Scientist: The target is UPF0235 protein J2S73_003547 from Amorphus: MAARDGGGLAVRVRLTPKSGRDGVDGLKTLSDGSVVIAARVRAVPDKNAANRALEAVLAKHFALPKSAVGISSGHTARLKTVRLDGDPATLEAALADLPKL

The starting antibody Fv is: VH: DVQLQESGPSLVKPSQTLSLTCSVTGDSIRYGYWSWIRKFPGNRLEYMGFVTFRGYTYYNPSLKSRISITRDTSKNQYYLDLNSVTTEDTATYYCANTNRGYWGQGTLVTVSA VL: DIVLTQSPATLSVTPGNSVSLSCRASQSVRKYLHWYQQKSHESPRLLIKYASTLESGIPSRFSGSGSGTDFTLSINSVETEDFGMYFCQQVIKSPLTFGGGTKLEIK

Folding the sequences together gives this model.
Amino acid sequence: MAARDGGGLAVRVRLTPKSGRDGVDGLKTLSDGSVVIAARVRAVPDKNAANRALEAVLAKHFALPKSAVGISSGHTARLKTVRLDGDPATLEAALADLPKL
Amino acid sequence: DVQLQESGPSLVKPSQTLSLTCSVTGDSIRYGYWSWIRKFPGNRLEYMGFVTFRGYTYYNPSLKSRISITRDTSKNQYYLDLNSVTTEDTATYYCANTNRGYWGQGTLVTVSA
Amino acid sequence: DIVLTQSPATLSVTPGNSVSLSCRASQSVRKYLHWYQQKSHESPRLLIKYASTLESGIPSRFSGSGSGTDFTLSINSVETEDFGMYFCQQVIKSPLTFGGGTKLEIK
């Protein structure tokens, strides 16, 4: 689900574009047993628009500046790796507090 | 409008447990980090720790064996318990959600025999 | 723990003049530093996030600068309501420590 990465966390995110809302839904267990953040954005599935919207949604949720959130892999896939640059203790608590889907 | 209010005793004897309540009105404690911060005589601030809606906690290592932060989501309240207090624990105690800029007014707790 | 050292401890100023308050960190906090104001008998009020971002509702005479270990809060043309205590806080690594404060008082 998440790993410490220097001064922050790297998290895996499953993005649903062209949704009725922007937001973080919670933690979802995939069929392979891995746990990801499930998030949705209103932006269409154009990778640039959806990716920018995802970064904004995550920045808002984790109370980080937008520059502290970046997609590190999976730019064209629904399943992405995202870096969250901030205090690991507070970020880990925010992750653990997400509802389990 | 969101308000945080500390309540509890203003005088506690050494070796006892200091127990405070933060009552939150105008918003739910469902989101964010619900913290306790204290200000000592001489204006030094110490971040004590936080609790989340689902009960996950962080405690300052300087207090780890003595501190407990809990919440009651049905009452929209969260709590501080600080065990085995000494006169050095005399301070003004604030509840806060600093992400959202919310602070209580603070309550002075004096530890004295 | 990351130690934040604020200077001067007390700063006396005549309203209308400008001041700068210093916060120095014992190790790099990059830009992960907040500034607060606390007036007598009030709660702390957040002024600046992440070294330089002015919080909504805070007058533009307040500004922040710096990165790494050296940070400055500037107040341009101090007003009578600005007197009080000012604290910095680092938010890069828990525990999220505070500086010792600078008291801004009327000259």

Where do they meet?

Colleague: The heavy chain, HC, covers the target helix carrying Ala89, Thr90, Ala93 and Asp97. The light chain, LC, reaches Asp85 on a strand and loop residues Ala63, Pro65 and Asp87. Antibody residues take a chain label and are numbered sequentially along each chain; unlabelled residues are the target's. All structures and outcomes here come from a structural model, so they are plausible predictions that no measurement has verified.

Scientist: What happens with HC Thr52Ser and HC Asn99Gln?

Colleague: Predicted binding is greatly reduced. HC Thr52 hydrogen-bonds to Asp97 and rests against it, while HC Asn99 only grazes Ala63. Both mutations are conservative, but the variant has no reliable pose, so contacts cannot explain the loss.

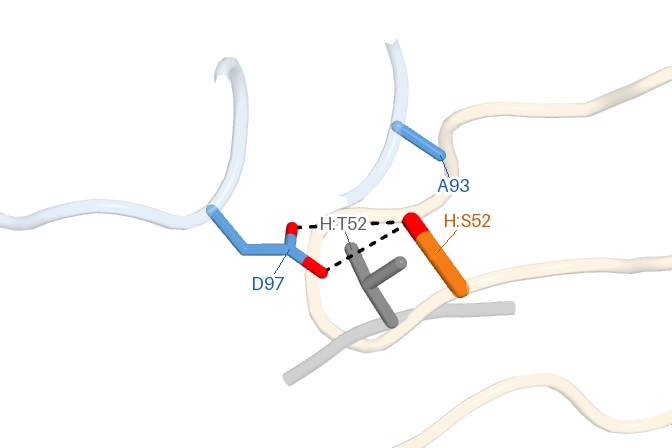
HC Thr52Ser near Ala93 and Asp97, with the old side chain gray, the new one orange and target residues blue. Only one of the repeated predictions is pictured each time, with dashes for its possible hydrogen bonds; the description keeps to bonds found in a majority of the models.

Scientist: And HC Thr52Ser with HC Tyr56Val and HC Thr98Leu?

Colleague: That is a far poorer predicted binder than the start, which remains the incumbent, our best so far. The mutations alter two neighbours of Asp97, including HC Tyr56, which also covers Ala96. HC Thr98 has no lasting contact. The new placement is uncertain, and no single mutation can be blamed.

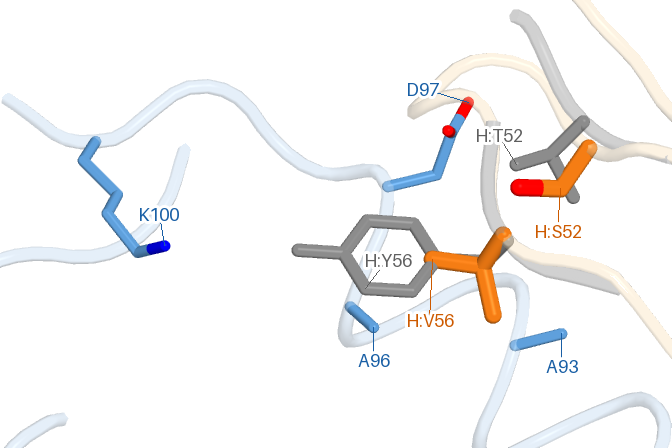
HC Tyr56Val and HC Thr52Ser, overlaid on the earlier pose beside Ala93, Ala96 and Asp97.

Scientist: What about LC Tyr50Ile and LC Leu96His?

Colleague: The variant is predicted to bind much more weakly, with no dependable pose. LC Tyr50 hydrogen-bonds to the Ala63 backbone and lies against Pro65. Isoleucine has neither hydroxyl nor ring, which may matter, though histidine also changes a position that brushes Asp87.

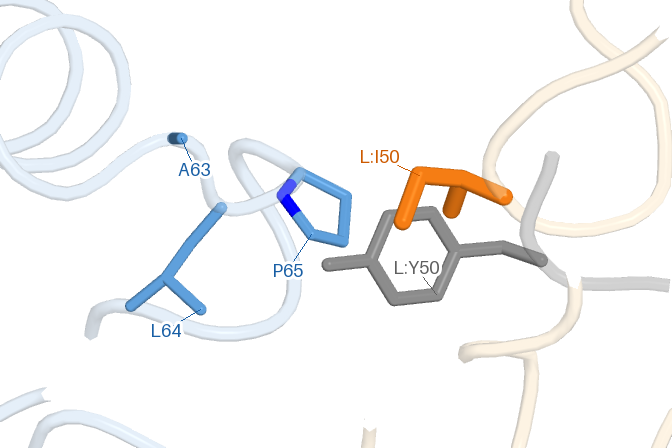
LC Tyr50Ile beside Ala63, Leu64 and Pro65.

Scientist: How do HC Thr52His, LC Tyr32Lys and LC Ile92Asn fare?

Colleague: Predicted binding is sharply reduced. Histidine may crowd Asp97, lysine removes a ring lying on Asp85, and asparagine puts a polar group at the edge of the Gly86 to Pro88 loop. These are inferences from the old contacts, since the new ones are unresolved.

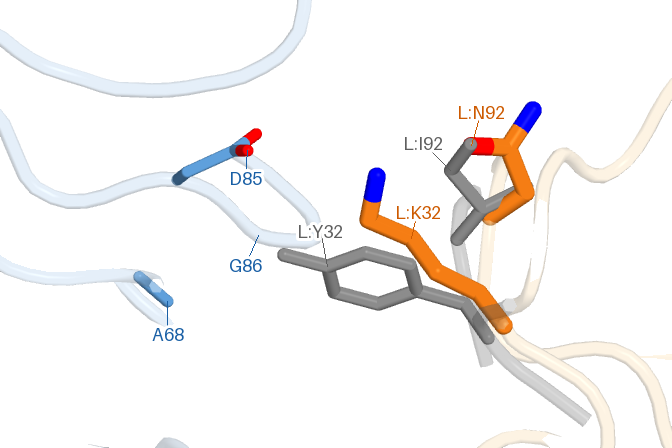
LC Tyr32Lys and LC Ile92Asn, overlaid on the earlier pose near Ala68, Asp85 and Gly86.

Scientist: And HC Tyr56Val with LC Tyr32Phe?

Colleague: Predicted binding is improved, and this becomes the incumbent. HC Val56 sits against Ala93 and Ala96, where tyrosine meets Ala96 and Asp97; a compact hydrophobic group plausibly suits those alanines. LC Phe32 gives up a hydrogen bond to the Asp85 backbone but covers both Asp85 and Gly86. Nearby, LC Arg30 gains packing against Asp85, and LC Ile92 settles onto Gly86 and forms a backbone hydrogen bond with Asp87. Either mutation, or both, could be responsible.

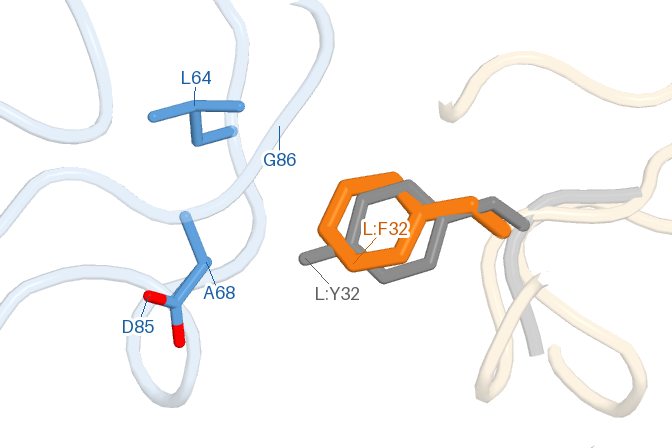
LC Tyr32Phe among Leu64, Ala68, Asp85 and Gly86.

Scientist: From there, what do HC Tyr31Asp, HC Tyr33Asp and HC Phe53Arg do?

Colleague: They make a much poorer predicted binder. HC Tyr33 loses its packing and hydrogen bond with Thr90, the antibody shifts, and none of the new residues holds a contact. Two added carboxylates may also be unwelcome at an already acidic site.

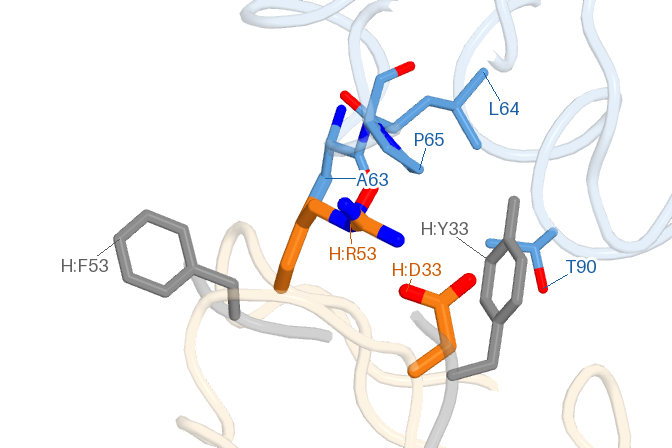
HC Tyr33Asp and HC Phe53Arg with Ala63, Pro65 and Thr90, the old binder overlaid on the new pose.

Scientist: What about HC Arg54Lys and LC Tyr50Val?

Colleague: Predicted binding is heavily reduced, leaving no trustworthy pose. HC Arg54 packs and hydrogen-bonds with Asp97, and lysine keeps its charge but not its shape. Valine cannot reproduce the LC Tyr50 hydrogen bond to Ala63. Either change could be costly.

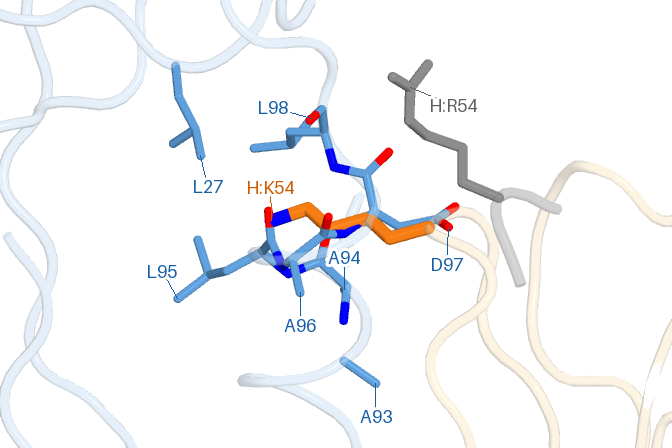
HC Arg54Lys, overlaid on the earlier pose beside Ala96, Asp97 and Leu98.

Scientist: How does the round with HC Val56Leu, LC Arg30Asn and LC Ser94Val go?

Colleague: That design is predicted to bind far more weakly. The LC Arg30 salt bridge to Asp85 disappears, as do the LC Ser94 hydrogen bonds to Asp87. In a shifted pose, LC Val94 meets Ala89, HC Leu56 meets Ala94 and Asp97, and LC Phe32 leaves Asp85 and Gly86. A new hydrogen bond from HC Asn99 to Asp87 apparently cannot compensate.

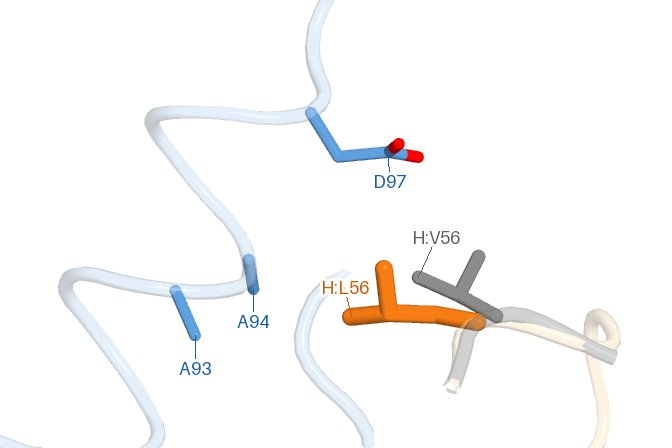
HC Val56Leu near Ala93, Ala94 and Asp97, the old binder overlaid on the new pose.

Scientist: And HC Asn99Arg with LC Phe32Gly?

Colleague: Predicted binding is greatly reduced. Glycine removes the ring covering Asp85 and Gly86, and arginine adds bulk and charge near Ala63. Lost packing is a reasonable guess, but the variant cannot be placed reliably.

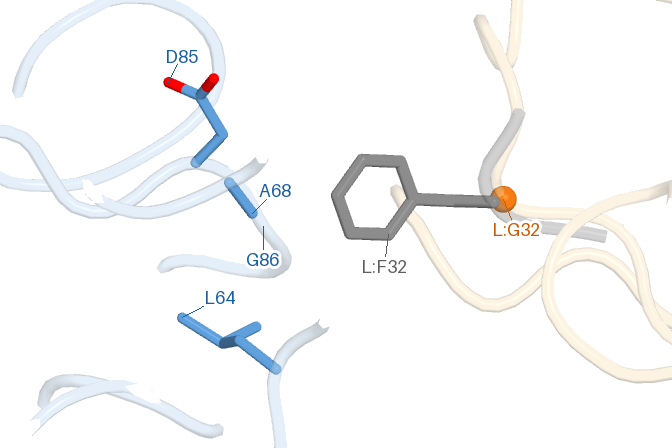
LC Phe32Gly, overlaid on the earlier pose among Leu64, Ala68, Asp85 and Gly86.

Scientist: What of HC Asn99Glu, LC Tyr50Arg and LC Ser94Ile?

Colleague: The result is a far poorer predicted binder, of uncertain orientation. Arginine replaces the ring against Pro65, isoleucine has no hydroxyl to offer Asp87, and glutamate brings a charge toward Ala63. All three may contribute.

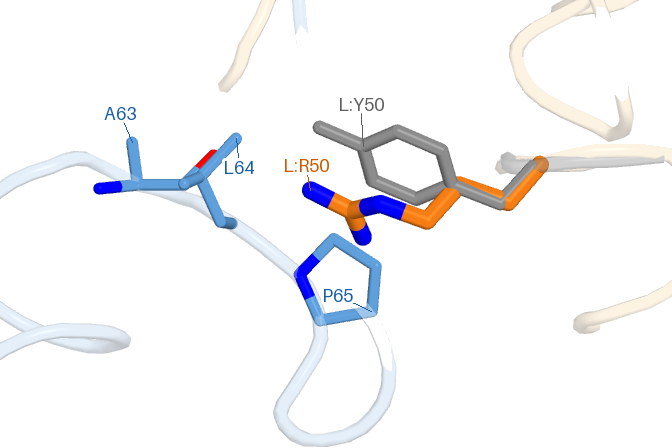
LC Tyr50Arg, overlaid on the earlier pose beside Ala63, Leu64 and Pro65.

Scientist: Suppose we take HC Asn99Ser, LC Phe32Gly and LC Ile92Val?

Colleague: Predicted binding is again much reduced. Each side chain shrinks, including both that rest on Gly86. Valine could in principle keep the backbone bond to Asp87, so I suspect lost packing, though there is no firm pose to check.

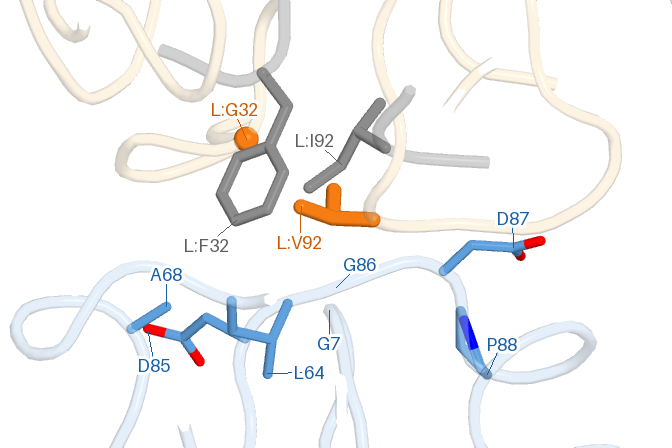
LC Ile92Val and LC Phe32Gly around Asp85, Gly86 and Asp87.

Scientist: What about HC Thr52Ser, HC Phe53Tyr and HC Asn99Gln?

Colleague: This variant is predicted to bind more tightly and takes over as incumbent. HC Ser52 keeps the hydrogen bond to Asp97, and HC Tyr53 adds one through its backbone, where phenylalanine hardly makes contact. The longer HC Gln99 now rests on Ala63, and HC Phe50 reaches Ala89. HC Tyr33 loses its hydrogen bond to Thr90, and LC Ile92 its packing on Gly86.

Two of these mutations fare badly together in the first round. The difference could lie in HC Tyr53, the inherited HC Val56 and LC Phe32, or their combination.

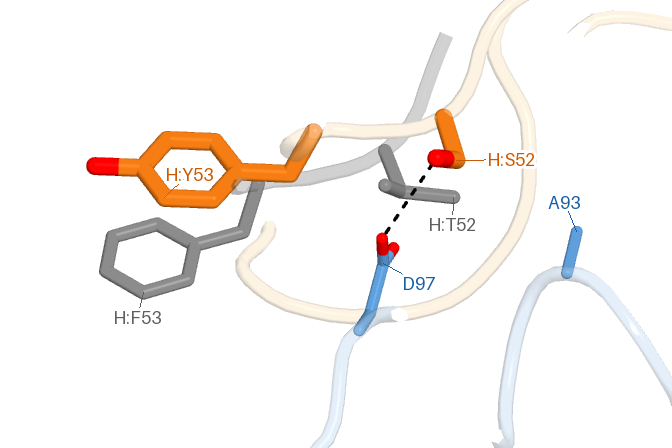
HC Thr52Ser and HC Phe53Tyr beside Ala93 and Asp97.

Scientist: And LC Val29Ile with LC Arg30Lys?

Colleague: Predicted binding is essentially unchanged, so the incumbent stays. Neither residue at LC position 29 holds a target contact. Lysine loses arginine's packing against Asp85 but keeps the salt bridge, suggesting that charge is the main requirement. LC Phe32 picks up Leu64, and LC Ile92 regains Gly86.

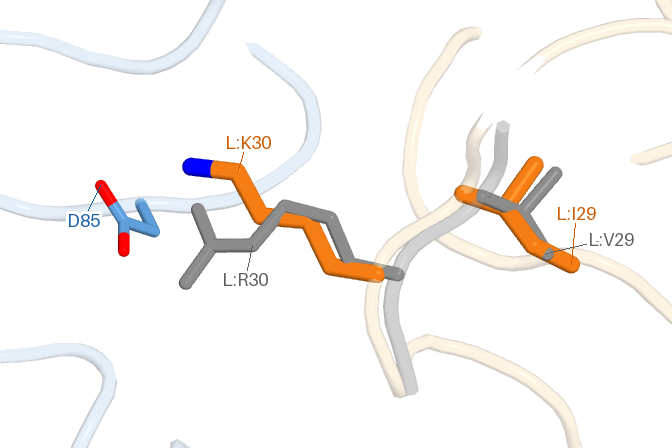
LC Arg30Lys and LC Val29Ile with Asp85.

Scientist: How about HC Phe50Gly, LC Phe32Leu and LC Tyr50Glu?

Colleague: Predicted binding is severely reduced, and no convincing pose emerges. Three aromatic rings go at once: from Ala89, Thr90 and Ala93, from Asp85 and Gly86, and from Pro65. That probably strips away too much contact surface.

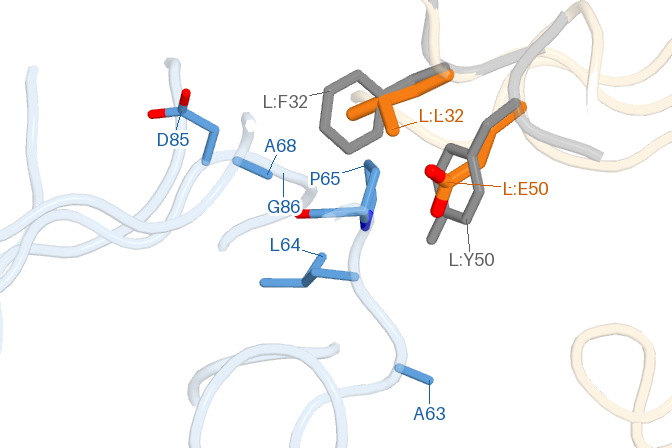
LC Phe32Leu and LC Tyr50Glu, overlaid on the earlier pose near Ala63, Pro65, Asp85 and Gly86.

Scientist: And HC Phe50Tyr with HC Arg54Ala?

Colleague: That pair gives a much poorer predicted binder. The added hydroxyl may fit badly where HC Phe50 presses on the helix, and alanine removes the long side chain lying against Asp97. With the placement in doubt, I cannot separate the two.

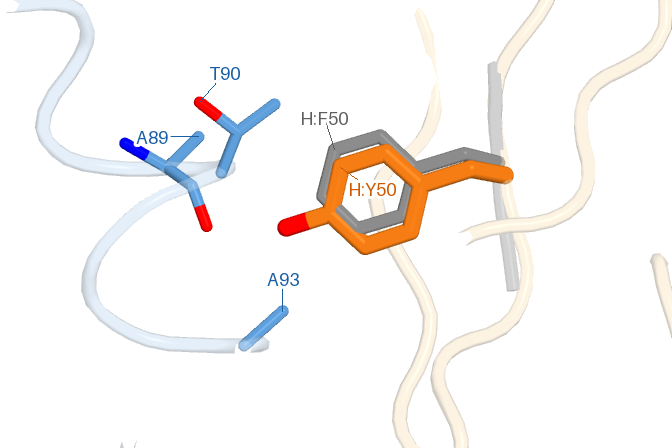
HC Phe50Tyr, overlaid on the earlier pose against Ala89, Thr90 and Ala93.

Scientist: What happens with HC Tyr33Pro, HC Thr98Leu and LC Arg30Lys?

Colleague: Predicted binding is improved, and all three are carried forward. Proline still lies against Thr90, and HC Leu98, like threonine, has no stable target contact. LC Lys30 keeps the Asp85 salt bridge, although it approaches the like-charged Arg83. LC Phe32 gains Leu64 and Ala68, while LC Leu96 loses Asp87. The contacts do not clearly explain the gain. Since the earlier lysine variant is neutral, the HC mutations may help indirectly, perhaps through loop shape.

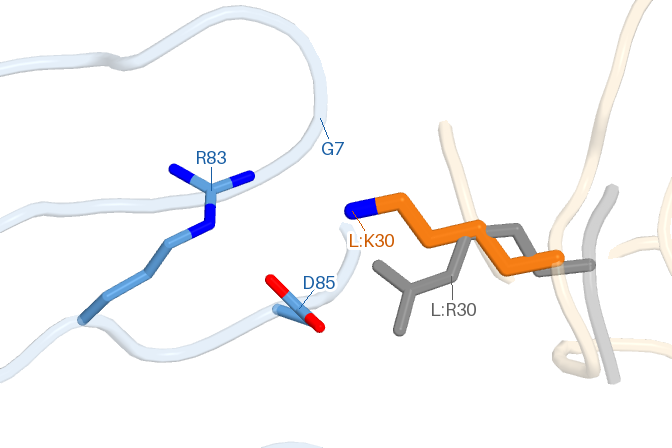
LC Arg30Lys near Gly7, Arg83 and Asp85.

Scientist: Which design is best overall?

Colleague: This last incumbent, a far better predicted binder than the start, with a confidently modelled interface. It carries HC Tyr33Pro, HC Thr52Ser, HC Phe53Tyr, HC Tyr56Val, HC Thr98Leu, HC Asn99Gln, LC Arg30Lys and LC Tyr32Phe.

Its sequence is: VH: DVQLQESGPSLVKPSQTLSLTCSVTGDSIRYGPWSWIRKFPGNRLEYMGFVSYRGVTYYNPSLKSRISITRDTSKNQYYLDLNSVTTEDTATYYCANLQRGYWGQGTLVTVSA VL: DIVLTQSPATLSVTPGNSVSLSCRASQSVKKFLHWYQQKSHESPRLLIKYASTLESGIPSRFSGSGSGTDFTLSINSVETEDFGMYFCQQVIKSPLTFGGGTKLEIK

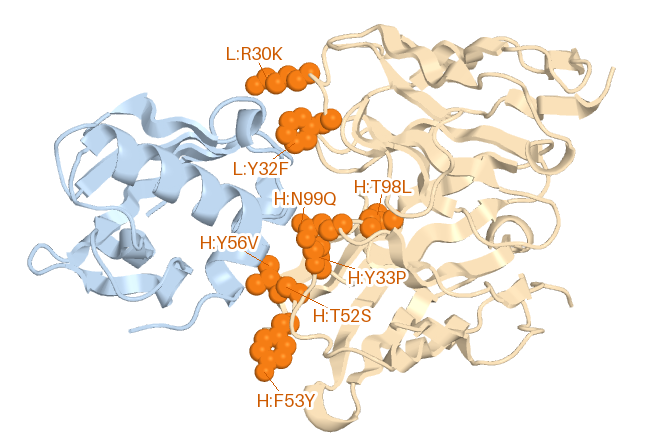
The final complex, with the target pale blue, the binder pale orange and side chains that differ from the start as orange spheres.

Scientist: So what does this target want from a binder?

Colleague: The predictions favor polar partners for three aspartates. Asp97 takes a small hydroxyl side chain at HC position 52 and backbone hydrogen bonds from HC Tyr53 and HC Arg54. Asp85 takes arginine or lysine at LC position 30. Asp87 takes LC Ser94 and the backbone of LC Ile92.

Around these, they favor close packing: HC Phe50, HC Tyr58, HC Pro33 and a compact HC Val56 along the helix, LC Phe32 over Asp85 and Gly86, and LC Tyr50 with HC Gln99 at the Ala63 loop.

They disfavor designs that remove the rings at LC positions 32 and 50, make LC position 94 hydrophobic, or add acidic residues, although those changes all come bundled with others. Even conservative mutations depend on the rest of the design, so judge each in its context.